Target, a DoxX-like protein from Actinomycetes: MMLRLAGLVIAGTGAAHFAAPELFNPITKAAFPENTREWTYGVGAVEVALGLAVTSKKTRLLGLAGTAGYAYWLTSRVRAGRAEG

Starting nanobody (VHH): QVQLVESGGGLVQAGGSLRLSCAASGITSSNYAVGWYRQAPGKERELVAGINIGLDITYYADSVKGRFTISRDNAKNTVYLQMNSLKPEDTAVYYCAALLLGAFPELYWGQGTQVTVSS

Predicted complex (target, then binder):
């Protein structure tokens, strides 16, 4: 099922934040210049939860809506951080 | 089948330059990140520079900003670390690491290359 796989990819990306948090610094440092490691773990945990929600048919619509909201919020943070140059 | 092959390490005088290379093979996706880590004796491994291949966004540790530059050559699947104005405190084993993203993320390490900066 394509949406089940998409959910697993989102969750896997979230889990990757815990394996190599520093490699997410290009994004996370721009969005959260203070306490970047803690924020990296936090957003990783959120992505795991959202990905798992997308994987399950029962929670898929909530997972997709949450992922869209999360992506919008994080993108806004990154754009604001880079524009303050 | 993913392999990372590092090269370019060696002995150099303070103020000198080196260029490290990390040649990657077996990666079939643009959804990955590459980082250069270093580890000096008695210290924890630290990331000095990173690049997200898909987004083409870079990161530098404060200790190397302005002196080190990470770059890539997509045609050769190779990531470089240009190290200028080297200092004795840059002496370490430098490791290339690749984090492949997806449903089953995978982290691969190169063998490490020694960089020694003499005063």
């Amino acid at each position: 099922m394509m949406l089940r796989l998409a959910g697993l990819v989102i969750a896997g990306t979230g889990a990757a934040h815990f394996a190599a948090p520093e490699l997410f610094n290009p994004i996370t440092k721009a969005a959260f210049p203070e306490n970047t490691r803690e924020w990296t773990y936090g957003v990783g945990a959120v992505e795991v939860a959202l990905g798992l929600a997308v994987t399950s048919k029962k929670t898929r619509l909530l997972g997709l809506a949450g992922t869209a909201g999360y992506a919008y919020w994080l993108t806004s943070r990154v754009r604001a951080g880079r524009a303050e140059g | 089948q993913v392999q990372l092959v590092e090269s370019g390490g060696g002995l150099v005088q303070a103020g000198g330059s080196l260029r490290l290379s990390c040649a990657a093979s077996g990666i079939t996706s643009s959804n990955y990140a590459v980082g250069w880590y270093r580890q000096a004796p008695g210290k924890e491994r630290e990331l000095v520079a990173g690049i997200n291949i898909g987004l083409d966004i870079t990161y530098y540790a404060d200790s190397v900003k302005g002196r080190f530059t990470i770059s890539r050559d997509n045609a050769k699947n190779t990531v470089y670390l240009q190290m200028n104005s080297l200092k004795p405190e840059d002496t370490a084993v430098y490791y290339c690491a690749a984090l492949l993203l997806g449903a089953f993320p995978e982290l691969y390490w190169g063998q490490g290359t020694q960089v020694t900066v003499s005063s």

The site was a largely helical stretch of the target from Leu8 to Lys29, together with Arg82. It offered mostly nonpolar side chains, with Glu22, Lys29 and Arg82 carrying charge. All structures and binding changes here were computed by a model that rated predicted interfaces, and none was measured. Nanobody residues are numbered sequentially. Each step altered the best design so far, called the template.

The starting nanobody could not be placed reliably on the target, so its residues had no dependable contacts. The first step put aspartate in place of its CDR2 residue Asn52. Predicted affinity decreased. The variant's position was equally uncertain, leaving no structural explanation.

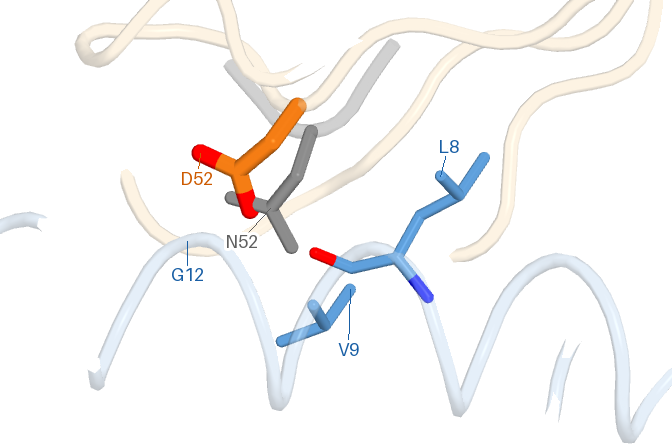
Aspartate in place of Asn52 near target Leu8, Val9 and Gly12, with the old binder laid onto the new pose (old side chain gray, new one orange, target residues blue). In every panel, a dashed line is a polar contact in that particular model; only those that persist from model to model count as bonds in the text.

Next came proline in place of Ala33 (CDR1), alanine in place of Gly54 (CDR2) and valine in place of Leu99 (CDR3). The variant was inferior by the score. It too lacked a credible pose, and no single substitution could be blamed.

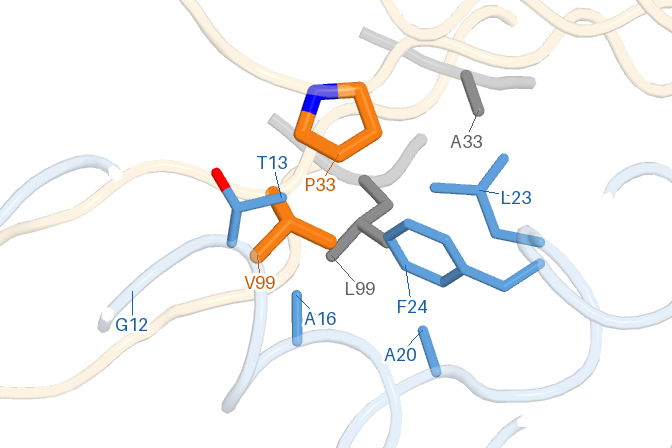
Valine in place of Leu99 and proline in place of Ala33, with target residues including Ala16, Leu23 and Phe24.

Another step across the three loops put proline in place of Val34, isoleucine in place of Thr58 and alanine in place of Gly102. The modelled interface deteriorated. With the placement still unresolved, contacts offered no reason.

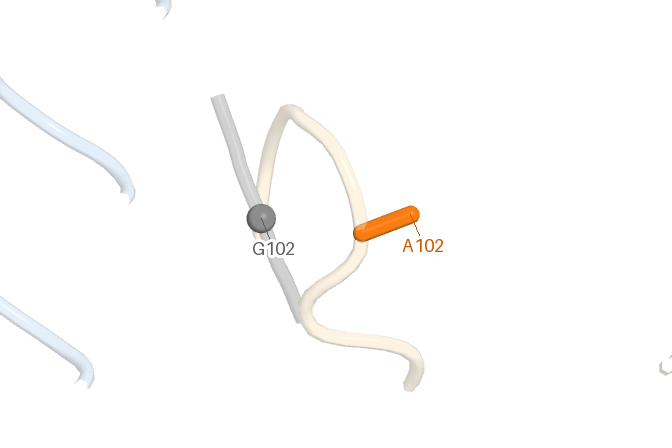
Alanine in place of Gly102, with the old binder laid onto the new pose and no target residue near enough to draw.

Methionine in place of Val34 (CDR1) was then paired with lysine in place of Glu106 (CDR3). Predicted affinity increased greatly, a credible pose emerged, and this became the template. Met34 only grazed target Leu23, and Lys106 had no lasting partner. Either substitution may have acted indirectly, by shaping the loops or, for lysine, shifting the charge.

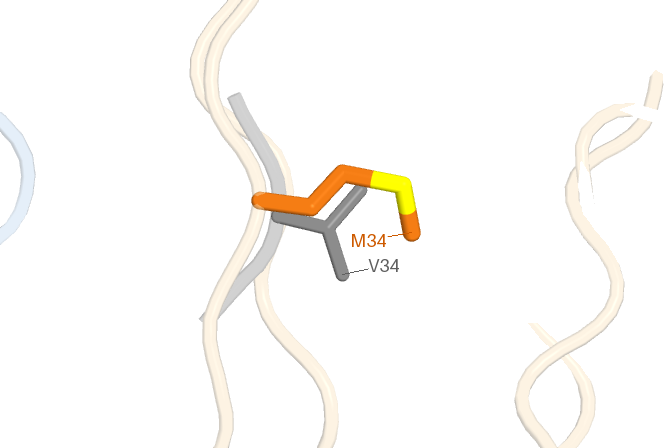
Methionine in place of Val34, with no target residue within drawing range.

In this template, Asn52 lay lightly against target Pro26 and Ile27, while the backbone of Gly102 hydrogen-bonded to target Thr13. With aspartate in place of Asn52 and asparagine in place of Gly102, predicted affinity held about level and the template stayed. Asp52 packed against Ile27, but Asn102 lost the hydrogen bonds and merely skimmed the helix, and the binder's Leu99 left target Leu23. Gains and losses may have cancelled.

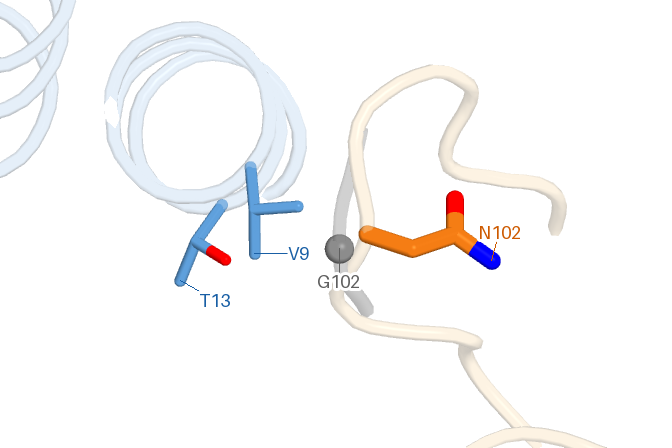
Asparagine in place of Gly102, beside target Val9 and Thr13.

Ala33 just reached target Leu23. With leucine in place of Ala33, the modelled interface improved, and the substitution was carried forward. Leu33 rested against both Leu23 and Phe24, probably filling space that a methyl group left empty. The binder's framework Tyr37 also met target Glu22, while Leu99 gave up Leu23.

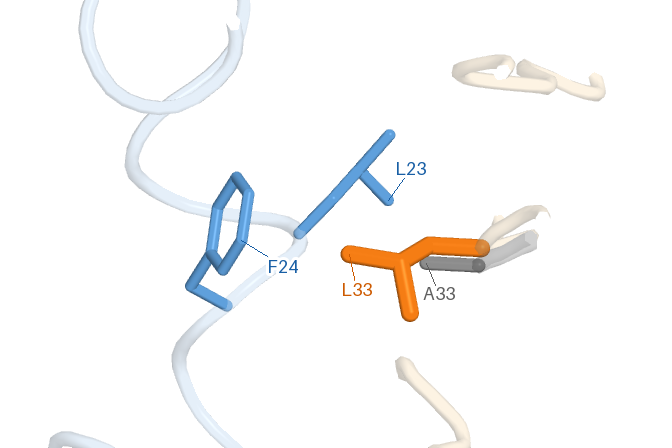
Leucine in place of Ala33, with target Leu23 and Phe24.

Tyr59 (CDR2) lay across target Asn25, Pro26 and Lys29, and Leu99 against target Ala16 and Phe24. Glutamate in place of Tyr59 with methionine in place of Leu99 proved inferior by the score. Glu59 kept the same neighbours, whereas Met99 exchanged Phe24 for Ala19 and Ala20. Losing either the tyrosine ring or the Phe24 contact could have been responsible.

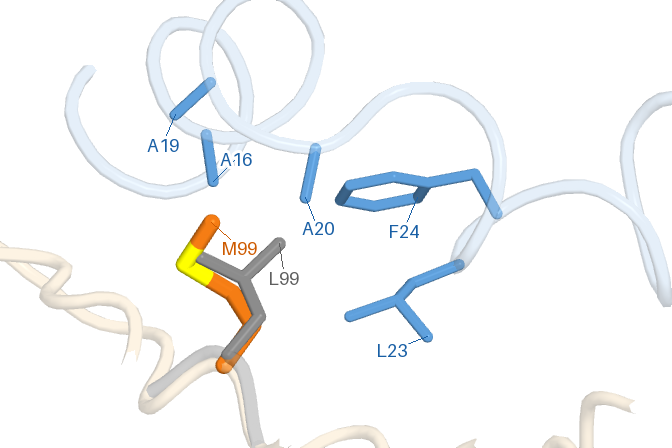
Methionine in place of Leu99, among target Ala16, Ala19, Ala20, Leu23 and Phe24.

The following step put phenylalanine in place of Tyr59, leucine in place of Gly102 and arginine in place of Pro105. The first two positions met the target's Asn25, Pro26 and Lys29 patch and its Thr13, respectively, and Pro105 sat against target Gly12 and Ala16. Predicted affinity fell steeply, and the pose became unreliable. Bulky side chains may have crowded CDR3 off the helix, though the three effects could not be separated.

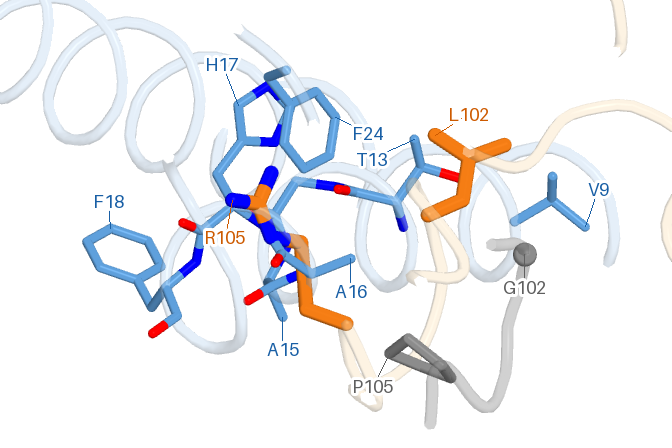
Arginine in place of Pro105 and leucine in place of Gly102, laid onto the earlier design's pose near target Val9, Thr13, Ala16 and Phe24.

In CDR2, Leu55 leaned on target Ile27 and Thr58 brushed target Pro26. Valine in place of each left the modelled interface about as good, and the template was retained. Val55 hardly reached Ile27, Val58 remained marginal, and the binder's Leu47 came away from target Asn25. These contacts apparently mattered little.

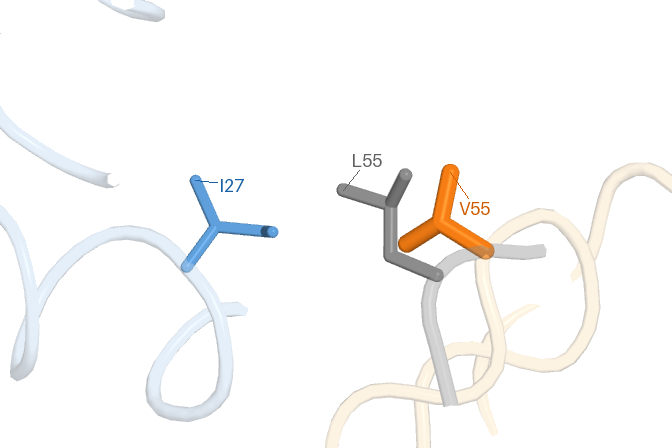
Valine in place of Leu55, next to target Ile27.

Alanine in place of Asn52, alanine in place of Gly54 and glycine in place of Phe104 were tried together. Of the old residues, only Asn52 had a steady partner, target Ile27. The variant was superior by the score and became the template. Ala52 still met Ile27, the other two stayed clear of the target, and Tyr37 stopped packing against target Glu22. The contacts did not explain the gain, although a nonpolar residue beside Ile27 or altered loop flexibility might have contributed.

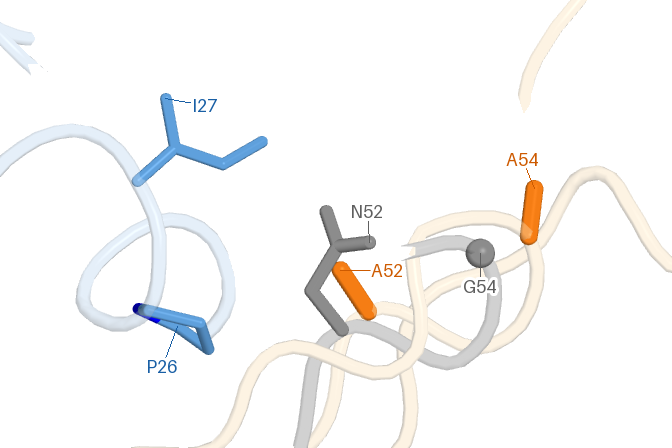
Alanine in place of Asn52 and of Gly54, with target Pro26 and Ile27.

Leu33 covered target Leu23 and Phe24. Asparagine in place of Leu33 left predicted affinity essentially unchanged and was not adopted. Asn33 lost Phe24 but packed against Leu23 and hydrogen-bonded to its backbone, and Leu99 regained Leu23. A well-placed amide could apparently make up for lost nonpolar surface.

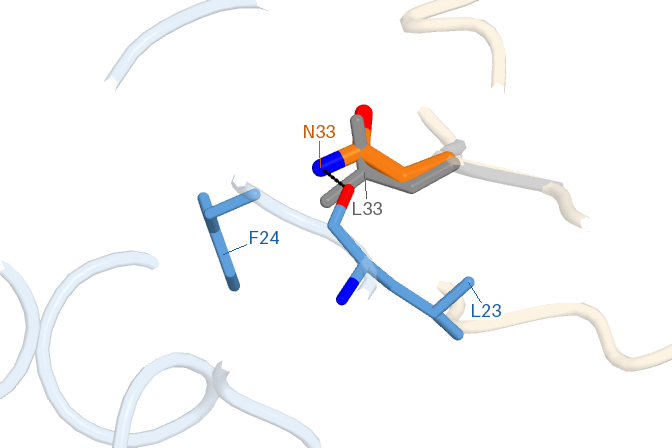
Asparagine in place of Leu33, alongside target Leu23 and Phe24.

Ile51 (CDR2) made only glancing contact with target Pro26. With proline in place of Ile51, the modelled interface deteriorated sharply. Pro51 pressed against Leu23, Pro26 and Ile27, and new contacts formed nearby, but the binder's Tyr37, Leu55 and Tyr59 lost target Leu23, Ile27 and Asn25, respectively. Proline restricts the backbone and lacks an amide hydrogen, so it may have distorted the base of the loop.

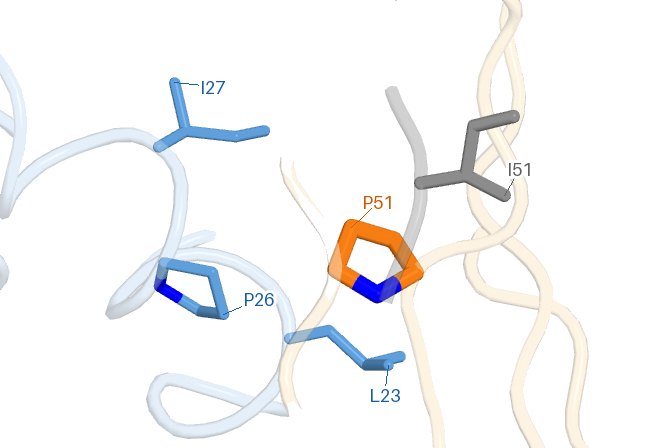
Proline in place of Ile51, with target Leu23, Pro26 and Ile27.

Glutamate in place of Tyr59, which spanned target Asn25, Pro26 and Lys29, was next combined with tyrosine in place of Leu107, a CDR3 residue resting on target Ala20. The pair was far inferior by the score. Glu59 formed a salt bridge with Lys29 and Tyr107 reached Leu23 as well, but Gly102 lost its hydrogen bonds to Thr13. A displaced CDR3 or the missing ring at 59 may have outweighed the additions.

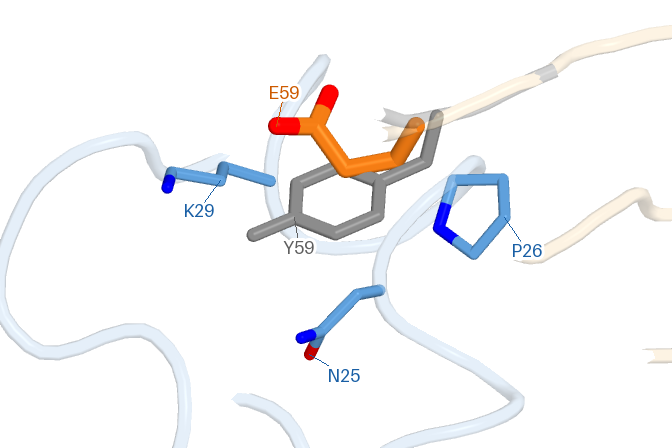
Glutamate in place of Tyr59, facing target Asn25, Pro26 and Lys29.

Aspartate in place of Tyr59 changed that same contact alone. Predicted affinity decreased markedly. Asp59 kept tyrosine's neighbours and paired with target Lys29, though the binder's Lys65 now lay close to that like charge. An exposed salt bridge was probably a poor exchange for a broad ring against Pro26, consistent with both glutamate variants.

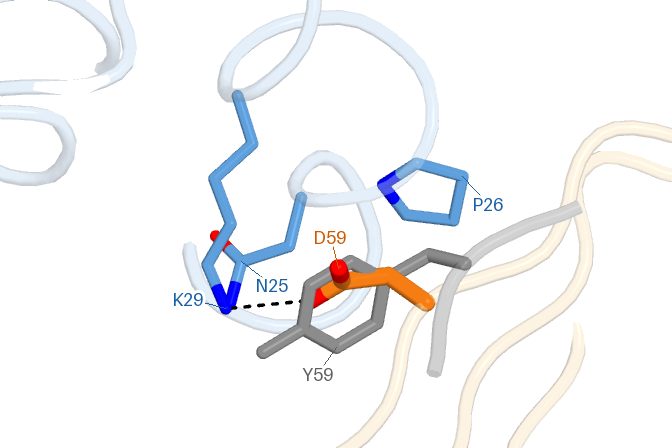
Aspartate in place of Tyr59, with target Asn25, Pro26 and Lys29.

Gly102 held target Thr13 through its backbone. Aspartate in place of Gly102 made the modelled interface deteriorate severely. The hydrogen bonds vanished, Asp102 only grazed Val9, and the binder's Ala103 lost target Leu8 and Val9. Since the earlier asparagine variant had shed the same bonds at little net cost, the charge beside a nonpolar helix and the loss of Ala103's packing were likely factors.

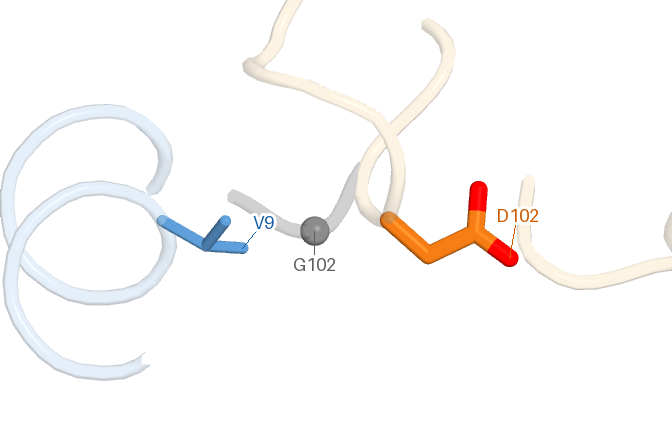
Aspartate in place of Gly102 near target Val9, with the old binder laid onto the new pose.

Isoleucine in place of Leu33, on target Leu23 and Phe24, was accompanied by tryptophan in place of Gly102, at target Thr13. The result was much inferior by the score. Ile33 kept its partners and added Ile27, and the backbone of Leu55 bonded to target Arg82. Trp102, however, lay against Ile10 and Thr67, while the binder's Tyr59, Leu101 and Ala103 lost target Lys29, Thr13 and Leu8. The large ring plausibly shifted the loop, but it was not tested alone.

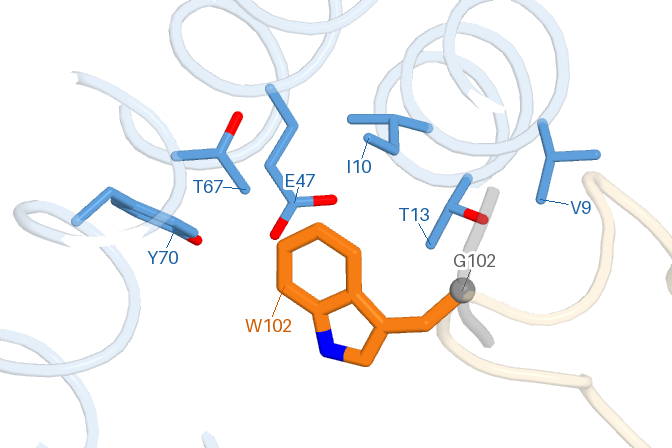
Tryptophan in place of Gly102, with the old binder laid onto the new pose and target residues including Ile10, Thr13 and Thr67.

In CDR3, Ala97 lightly met target Leu23, and Ala103 nestled against target Leu8 and Val9. With tryptophan in place of Ala97 and methionine in place of Ala103, predicted affinity dropped substantially. Trp97 packed against Leu23, Met103 extended to Leu5, and Tyr59 and Leu99 gained contacts. Yet the binder's Leu47, Leu55 and Ile57 lost target Glu22, Ile27 and Pro26, suggesting that the added bulk had tilted the nanobody.

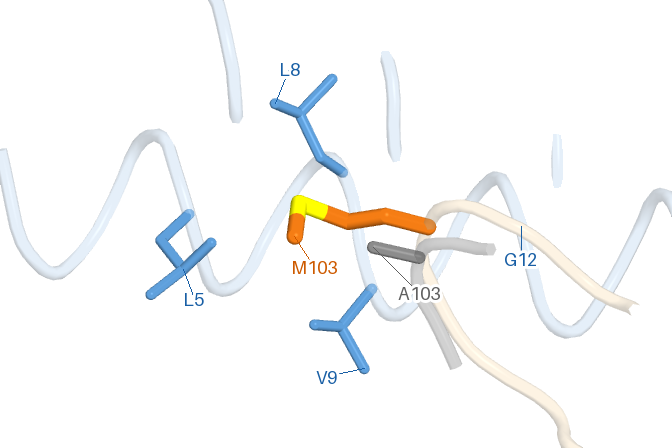
Methionine in place of Ala103, with target Leu5, Leu8, Val9 and Gly12.

The best design overall carried Leu33, Met34, Ala52, Ala54, Gly104 and Lys106. It was far superior to the start by the score, and its interface was predicted with confidence.

Its sequence: QVQLVESGGGLVQAGGSLRLSCAASGITSSNYLMGWYRQAPGKERELVAGIAIALDITYYADSVKGRFTISRDNAKNTVYLQMNSLKPEDTAVYYCAALLLGAGPKLYWGQGTQVTVSS

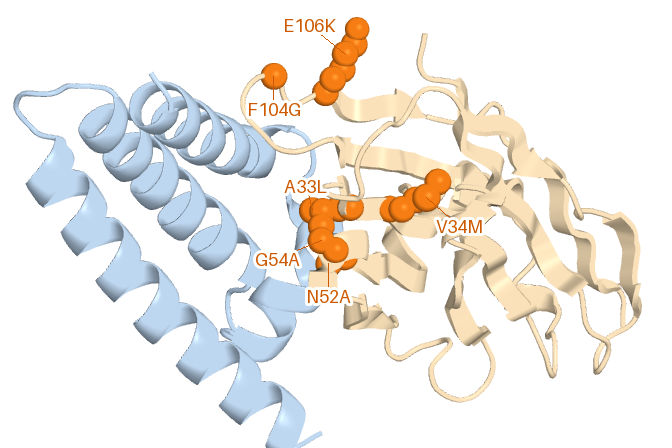
The final complex, with the target pale blue, the binder pale orange and the side chains that differ from the start as orange spheres.

The predictions favored a mostly nonpolar surface fitted closely to the target's helices. In the binder's CDR3, Leu99, Leu101 and Leu107 covered target Thr13, Ala16, Ala20 and Phe24. Compact Ala103 and Pro105 met Leu8, Val9, Gly12 and Ala16, and Gly102 brought its backbone to Thr13. Binder position 33 suited a medium side chain reaching target Leu23, either leucine or a hydrogen-bonding asparagine. In CDR2, tyrosine was favored at 59 over target Asn25, Pro26 and Lys29, with aliphatic residues at 52, 55 and 57 against Ile27, Pro26 and Arg82. Framework Tyr37 hydrogen-bonded to target Glu22, with Leu47 packed alongside. Met34 and Lys106 were worth keeping as a pair despite little direct contact.

The predictions disfavored aspartate at binder position 59 or 102 and proline at 51. Combinations that put glutamate at 59 or added bulk to CDR3 also fared poorly, even when they created new contacts.